Changes to a minibinder against ribosomal RNA large subunit methyltransferase H

The target is ribosomal RNA large subunit methyltransferase H from Clostridia.

Target sequence, possibly a single domain: MVGVKFITLGTLKEQYLREAAAEYEKRLSAFCKIQIIQLKEEKLPDSPTDGEIEKALEREAEKVMAEIPPRAYKIAMCVEGKQLSSEELAQKLGEISERYGEVCFIIGSSHGLSDKVKKACDARISVSKLTFPHQLMRVLLLEAVYRGFNILKGTKYHK

Starting binder sequence: VDYRRILREIYERRESMSIEELERAIERLSKMQEYFEEKGMGEEGRMALRVLIALLREYERQR

Predicted structure:
Amino acid sequence: MVGVKFITLGTLKEQYLREAAAEYEKRLSAFCKIQIIQLKEEKLPDSPTDGEIEKALEREAEKVMAEIPPRAYKIAMCVEGKQLSSEELAQKLGEISERYGEVCFIIGSSHGLSDKVKKACDARISVSKLTFPHQLMRVLLLEAVYRGFNILKGTKYHK
Amino acid sequence: VDYRRILREIYERRESMSIEELERAIERLSKMQEYFEEKGMGEEGRMALRVLIALLREYERQR
Repeated sequence: MVGVKFITLGTLKEQYLREAAAEYEKRLSAFCKIQIIQLKEEKLPDSPTDGEIEKALEREAEKVMAEIPPRAYKIAMCVEGKQLSSEELAQKLGEISERYGEVCFIIGSSHGLSDKVKKACDARISVSKLTFPHQLMRVLLLEAVYRGFNILKGTKYHK
Repeated sequence: VDYRRILREIYERRESMSIEELERAIERLSKMQEYFEEKGMGEEGRMALRVLIALLREYERQR
């Protein structure tokens, strides 16, 4: 069974978001050894400067890097990443399962991920060209990965 | 404003929407989601999330 780790920054503030994430985590456990690591977001003042944002991202990077499994295939979730179809994501999950046995998805805070974290990753992926609040993006990624495994297994979820 | 009615109507017509209509609906739902979060409107937020996922599925199916 392939290992799937999600490293996330911040909490899901709404109960319905936490419930949705928990449901997809439960469904994903049928396909993979899933783990979700929730790290604390660095606090920023209102209207932070570029320097304040950069410093916060660097502190977050230290926490993220400590949680990355050293032998996993590492994917940074970022807006400049490649957009994959559900079928392309499924193919990638299959390849990672055979070659690495573990994949690690890294989801940044509302200000994204540091360059240090992105450079440490094997790929950069975007869920969609469309813009979403970052908490919603976490749930959408879980659903996208669940859909990808359903394609790999030939179930009827994706149709 | 009757958001639940609006959300049901969007869901029900999703398969008849064009790609451009779907893009606009998805963007609208994303903004509605933020609004529901700010106002503590959990029931509408839950419904909006379900509709958003359905729209994204339909959007991908058509592309």

All structures and binding outcomes described here are computational predictions, and none comes from an assay.

1. The first trial makes R46M in binder helix 3. The variant is predicted to bind about as well as the starting design, which remains the current lead. Binder Arg46 rests against target Tyr16 and forms a salt bridge with target Glu19. Methionine gives up the charge pair but keeps the tyrosine contact and reaches target Ala20, suggesting that nonpolar contact can substitute for the salt bridge in this background.

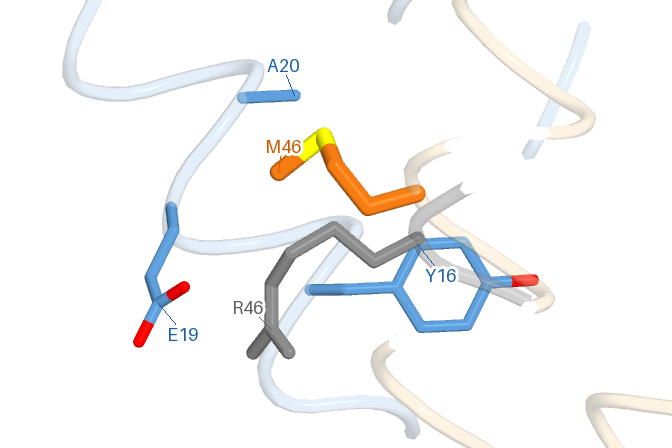
R46M, with the old side chain in gray, the new one in orange, and target Tyr16, Glu19 and Ala20 in blue. In every panel, a dashed line is a polar contact in that particular model; the discussion ignores those that don't recur across predictions.

2. This trial combines R50D and L52I in helix 3. The modeled complex suggests that the pair tightens binding, and both changes are carried forward. Binder position 50 makes no consistent target contact as either residue, and Ile52 only grazes target Phe132 and Leu136, where leucine sits snugly. Nearby, binder Arg46, Leu49 and Ile53 gain contacts with target Ala20, Leu136 and Leu140, respectively. The helix may settle more favorably as a whole, although neither change can be credited alone.

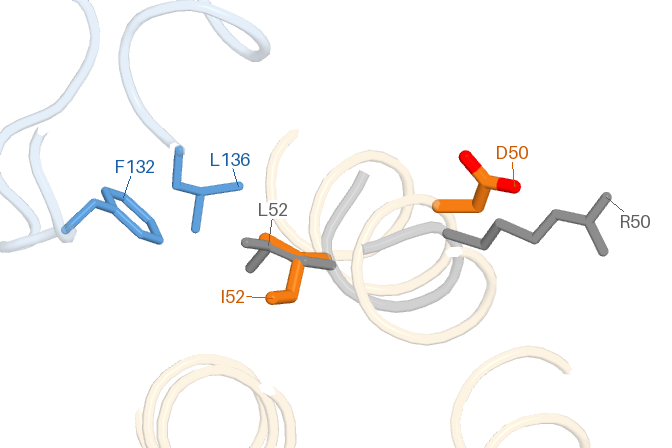
L52I and R50D, shown with target Phe132 and Leu136.

3. L49W and R57Y, both in helix 3, are together predicted to be very harmful to binding. In the current lead, Leu49 lies against target Leu136 and Val139, while Arg57 forms a salt bridge with target Glu143. The variant cannot be placed reliably on the target, so its contacts are unknown. Crowding by the bulky tryptophan is one possible cause.

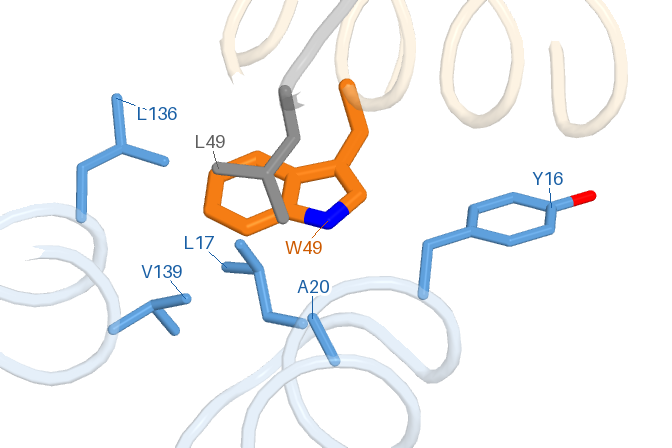
L49W among target Tyr16, Leu17, Ala20, Leu136 and Val139.

4. Relative to the current lead, R46Q with Y59F in helix 3 makes the predicted interaction weaker. Binder Arg46 contacts target Ala20, whereas Gln46 merely brushes target Tyr16. Binder Phe59 skims target Lys129, little advance on a tyrosine with no stable partner, and binder Leu49 loses target Leu136. Poorer packing along the helix may be responsible, but the two changes are not separated.

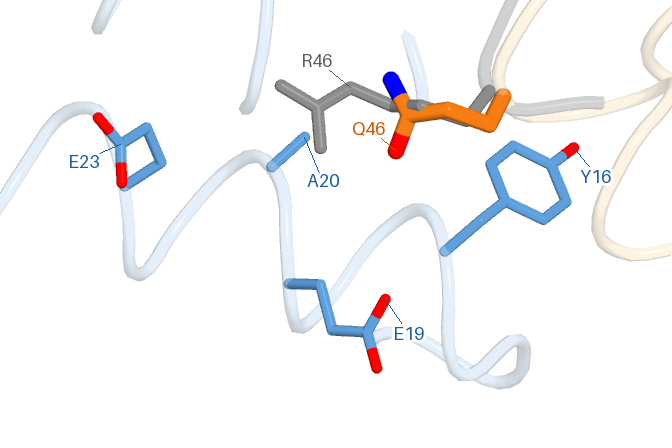
R46Q beside target Tyr16, Glu19, Ala20 and Glu23.

5. R61I, near the end of helix 3, brings no appreciable gain or loss in predicted binding, and the current lead stands. Binder Arg61 has only a glancing contact with target Lys159, and isoleucine has no persistent partner. The salt bridge from binder Arg57 to target Glu143 also disappears, which suggests that it is dispensable.

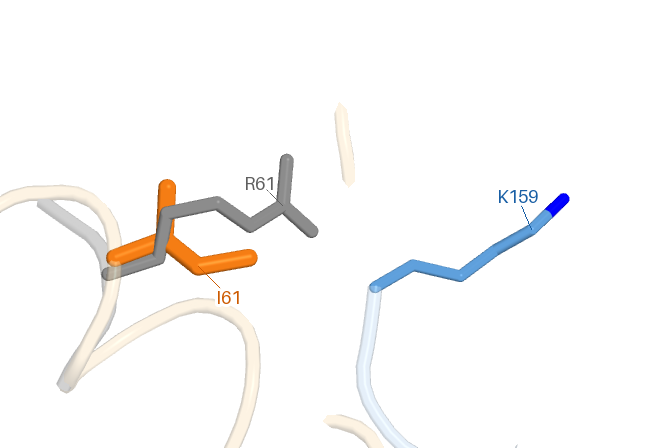
R61I, shown with target Lys159.

6. This trial pairs R46K with I52L, restoring the original leucine. The variant is predicted to be a worse binder than the current lead. Lys46 keeps the positive charge but contacts target Tyr16 instead of Ala20. Binder Leu52 again fits against target Phe132 and Leu136, and binder Ser30 and Glu34 gain target Phe132 and Pro133, respectively, while binder Leu49 loses target Leu136. Added contacts thus need not improve a design, and these do not readily explain the result.

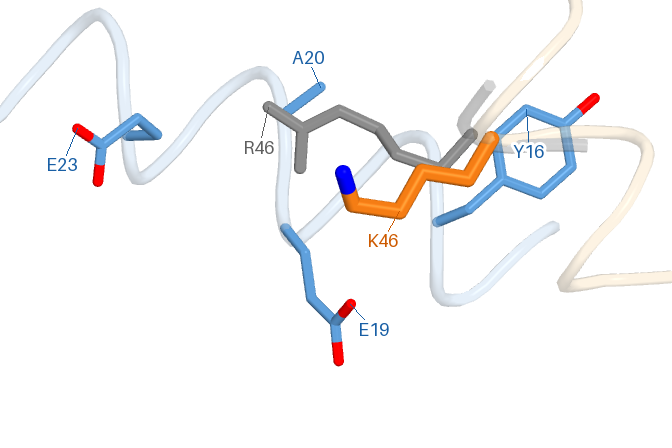
R46K near target Tyr16, Glu19, Ala20 and Glu23.

7. E23N in helix 2 accompanies R46N in helix 3. Modeling suggests that the pair greatly loosens binding compared with the current lead. Binder Glu23 and Arg46 otherwise touch target Leu130 and Ala20, respectively, but the variant has no dependable bound arrangement. Asparagine is shorter than either residue and less favorable in helices, so lost reach or helix stability could contribute.

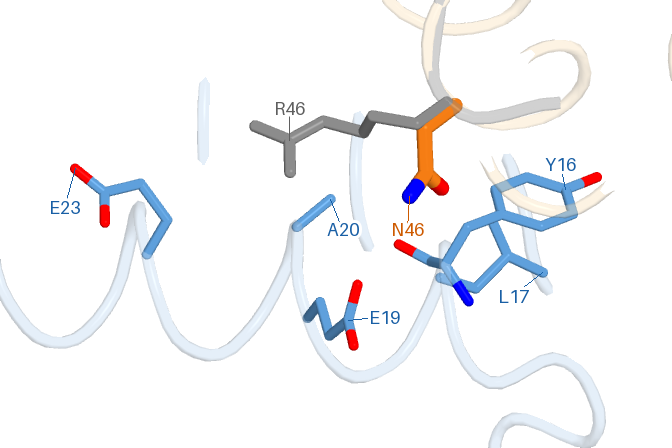
R46N, overlaid on the earlier design's pose, with target Tyr16, Leu17, Glu19, Ala20 and Glu23.

8. For predicted binding, R46W together with I53Q in helix 3 is strongly detrimental. In the current lead, Arg46 meets target Ala20, and Ile53 nestles among target Tyr24, Leu140 and Glu143. The variant's placement is too uncertain to assign contacts. A polar amide may suit the partly hydrophobic site around position 53 poorly, although the large ring at position 46 could also be at fault.

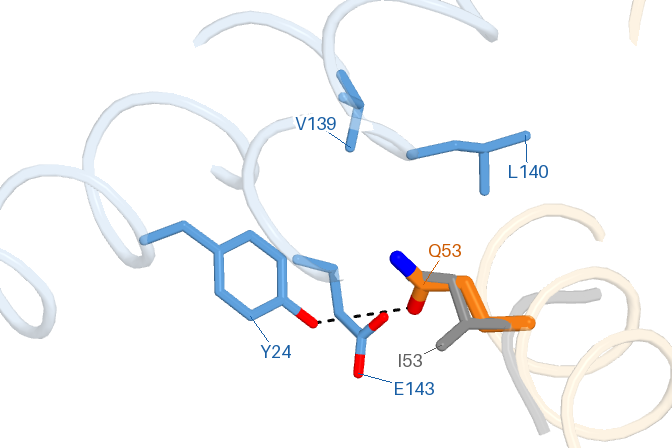
I53Q among target Tyr24, Val139, Leu140 and Glu143.

9. Relative to the current lead, I53P alone makes the predicted interaction far weaker. No trustworthy complex emerges to show what becomes of the contacts with target Tyr24, Leu140 and Glu143. Proline lacks the backbone amide hydrogen needed for helical hydrogen bonding, so it probably distorts binder helix 3 as well as removing the isoleucine's packing surface.

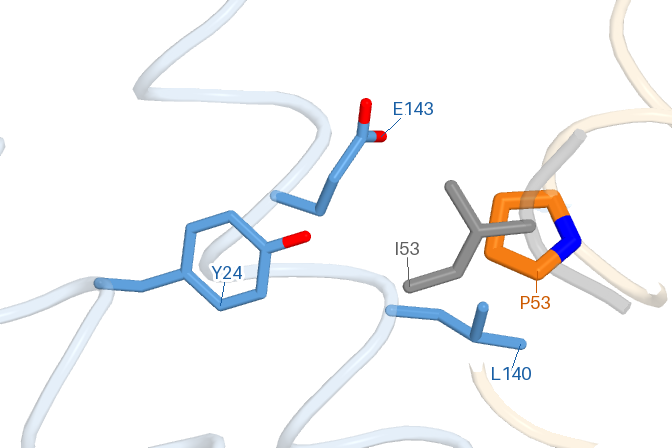
I53P, shown with target Tyr24, Leu140 and Glu143.

10. The variant carrying R57M and E60M in helix 3 is dropped, as it is predicted to bind far worse. In the current lead, Arg57 pairs with target Glu143 and lies along target Arg147, while Glu60 touches target Ser85 and hydrogen bonds to the backbone and side chain of target Ser86. The variant's binding mode is unresolved. Methionine cannot reproduce those hydrogen bonds, a plausible cause that this double change does not isolate.

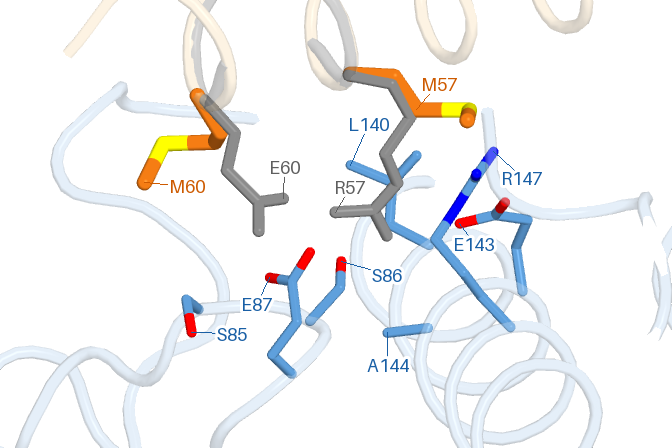
E60M and R57M, overlaid on the earlier design's pose, with target residues including Ser85, Ser86, Glu143 and Arg147.

11. This trial joins R46M to R63K at the binder's C terminus. The variant is predicted to be a far worse binder than the current lead. Binder Arg46 contacts target Ala20, and binder Arg63 lies against the like-charged target Lys129, but neither replacement can be positioned with confidence. The contacts do not explain so large a loss. Since R46M is neutral in trial 1, the cause may be R63K, the combination or the altered background.

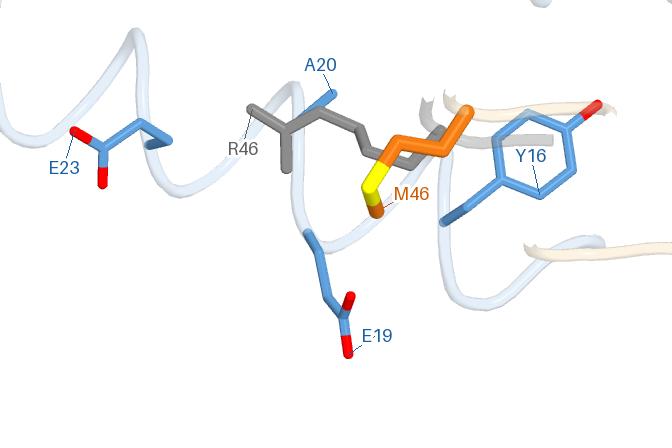
R46M beside target Tyr16, Glu19, Ala20 and Glu23.

12. The modeled complex suggests that S30Q, in helix 2, greatly tightens binding, and this variant becomes the current lead. Binder Ser30 scarcely reaches target Phe132 and Leu136. The longer glutamine lies against both and hydrogen bonds to the backbone of target Thr131. Binder Glu37 also gains packing and a hydrogen bond with target Tyr16, while binder Leu49 loses target Leu136. Glutamine probably suits this site because its methylene groups cover nonpolar surface while its amide reaches a polar backbone partner.

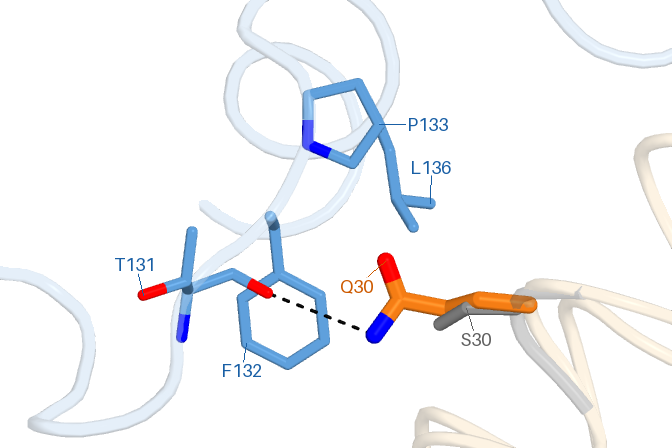
S30Q with target Thr131, Phe132, Pro133 and Leu136.

13. For predicted binding, R57W in helix 3 is essentially inconsequential, and it is not retained. Binder Arg57 forms a salt bridge with target Glu143 but also sits against the positively charged target Arg147. Tryptophan contacts target Arg147 and His158, with neither the attraction nor the repulsion. These effects may roughly cancel.

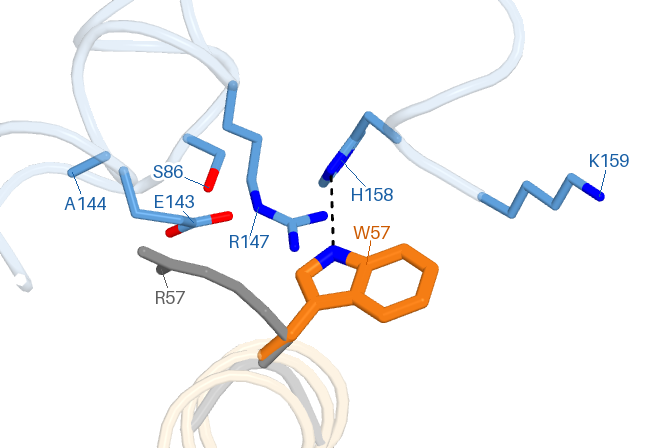
R57W with target residues including Glu143, Arg147 and His158.

14. Relative to the current lead, Q33I in helix 2 with G45A in helix 3 makes the predicted interaction stronger, and both are carried forward. Ile33 gives up the glutamine's hydrogen bond to target Tyr16 and only skims that residue and target Leu136. Ala45 sets a methyl group against the same tyrosine, which glycine hardly reaches. Binder Ile52 gains packing with target Phe132, while binder Gln30 loses target Leu136. Alanine may both fill a gap and steady the helix, but its contribution is not isolated.

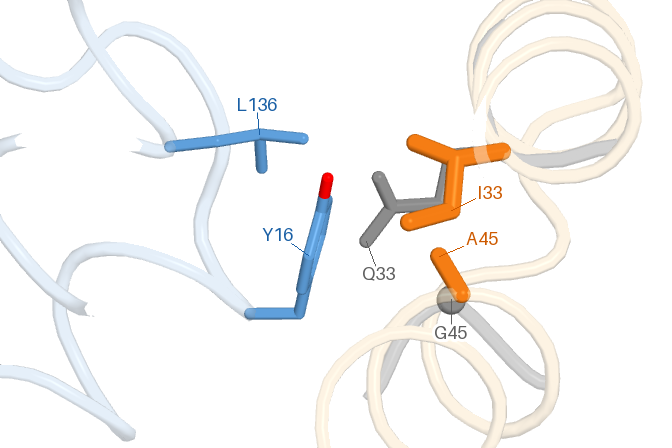
Q33I and G45A beside target Tyr16 and Leu136.

15. The variant with E23R and R46I is discarded, being predicted to bind far worse than the current lead. Binder position 23 still contacts target Leu130 despite its reversed charge. Ile46 keeps target Tyr16 but exchanges target Ala20 for Glu19. Although binder Ile33 gains target Tyr16, binder Ile26, Leu49 and Glu60 lose target Leu130, Val139 and Ser85, respectively. Such scattered losses suggest a shift in how both helices sit.

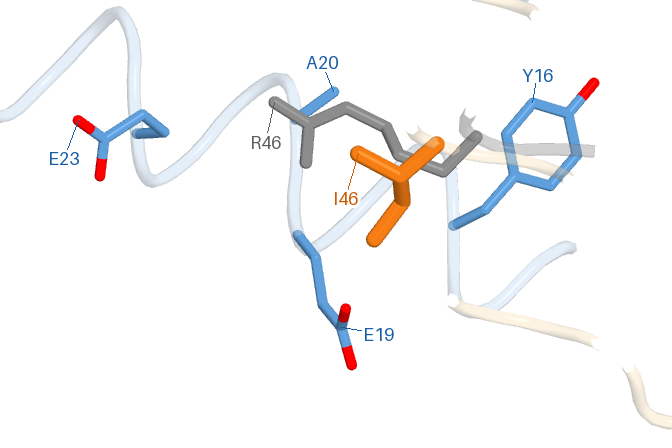
R46I near target Tyr16, Glu19, Ala20 and Glu23.

16. This trial makes E23I and R46W at the same positions. The variant is expected to be a much poorer binder than the current lead. Binder Ile23 maintains contact with target Leu130, while Trp46 retains target Ala20 but not Tyr16. Binder Leu49 moves from target Val139 to Leu136, and binder Glu60 no longer lies near the like-charged target Glu87. Any electrostatic relief is apparently outweighed, perhaps by altered packing or by the loss of the two charged side chains.

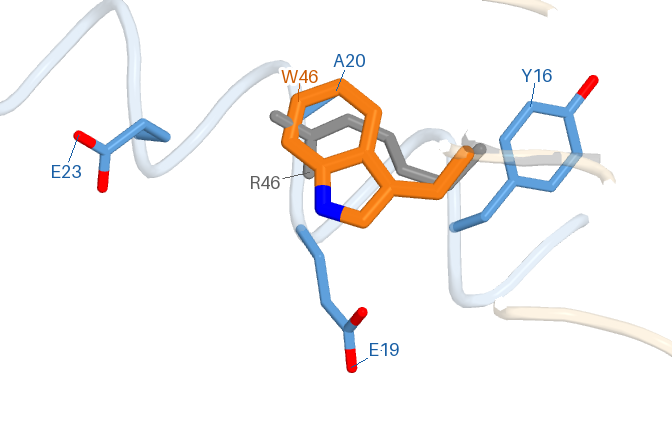
R46W with target Tyr16, Glu19, Ala20 and Glu23.

17. The modeled complex suggests that E37H, in helix 2, loosens binding relative to the current lead. Binder Glu37 lies near the like-charged target Glu14, but also rests on target Tyr16 and hydrogen bonds to it. Histidine hydrogen bonds to target Glu14 and leaves the tyrosine. Binder Ile33 gains target Tyr16 as binder Arg46 loses it, binder Ile26 loses target Leu130, and binder Leu49 trades target Val139 for Leu136. Engaging the tyrosine from position 37 appears to matter more than relieving the repulsion.

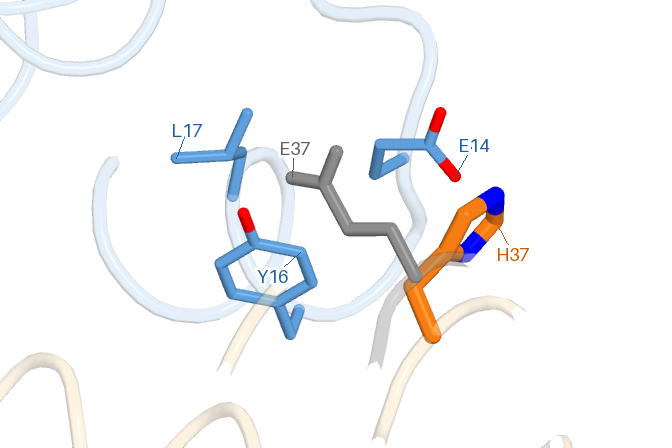
E37H beside target Glu14, Tyr16 and Leu17.

18. Q30M in helix 2 with G42L in helix 3 is predicted to harm binding, and the current lead stands. Binder Met30 preserves the contact with target Phe132 but lacks glutamine's hydrogen bond to the target Thr131 backbone. Binder Leu42 presses against target Tyr16, which glycine only grazes. The lost hydrogen bond may outweigh this added packing, although a cost from the leucine cannot be excluded.

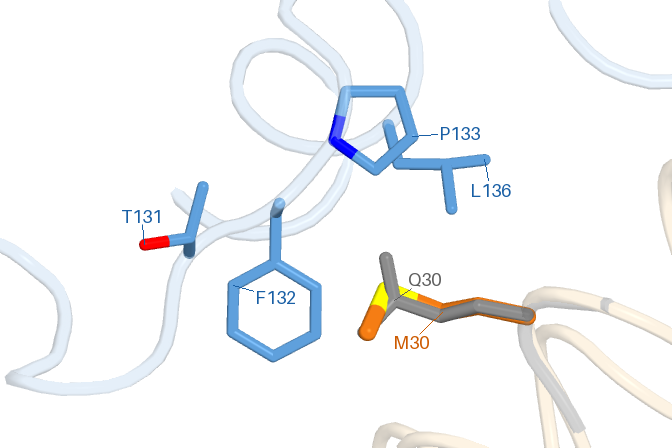
Q30M with target Thr131, Phe132, Pro133 and Leu136.

The best design overall comes from trial 14 and carries S30Q, Q33I, G45A, R50D and L52I. It is predicted to bind far better than the starting design, and its interface is modeled with confidence.

Final binder sequence: VDYRRILREIYERRESMSIEELERAIERLQKMIEYFEEKGMGEEARMALDVIIALLREYERQR

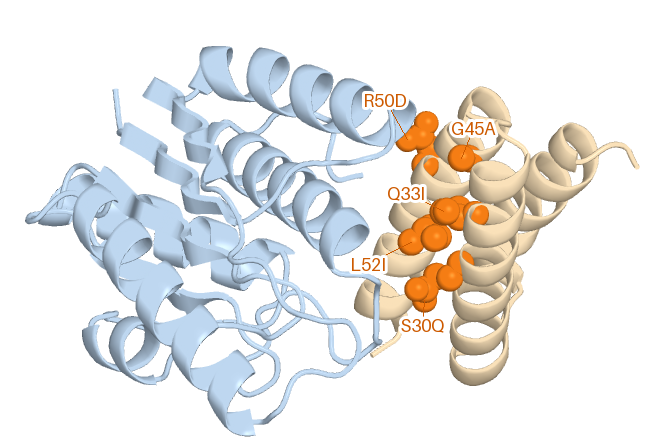
The whole final complex, with the target in pale blue, the binder in pale orange and side chains that differ from the start as orange spheres.

The predictions favor a binder that covers the target's hydrophobic surface with aliphatic side chains from two helices. Binder Ile26, Ile52 and Leu56 gather around target Phe132, binder Leu49 meets target Tyr16 and Val139, and binder Ile53 meets target Tyr24 and Leu140. Polar residues add hydrogen bonds around this core. The best supported is glutamine at binder position 30, long enough to reach the target Thr131 backbone. Glutamate is favored at binder position 37, facing target Tyr16, and, less certainly, at position 60, facing target Ser86, even though each has an acidic neighbor on the target. Binder Ala45, favored together with Ile33, joins binder Arg46 in covering target Tyr16.

The predictions argue against proline at binder position 53 and histidine at 37. Paired changes also counsel caution over tryptophan at 49, glutamine at 53, methionine at 30 or 60, and replacing binder Glu23 and Arg46 together. Every pair that alters Arg46 fares worse, although methionine alone is tolerated there in the starting design. Binder positions 57 and 61 appear more permissive, accepting tryptophan and isoleucine, respectively, with little change in predicted binding.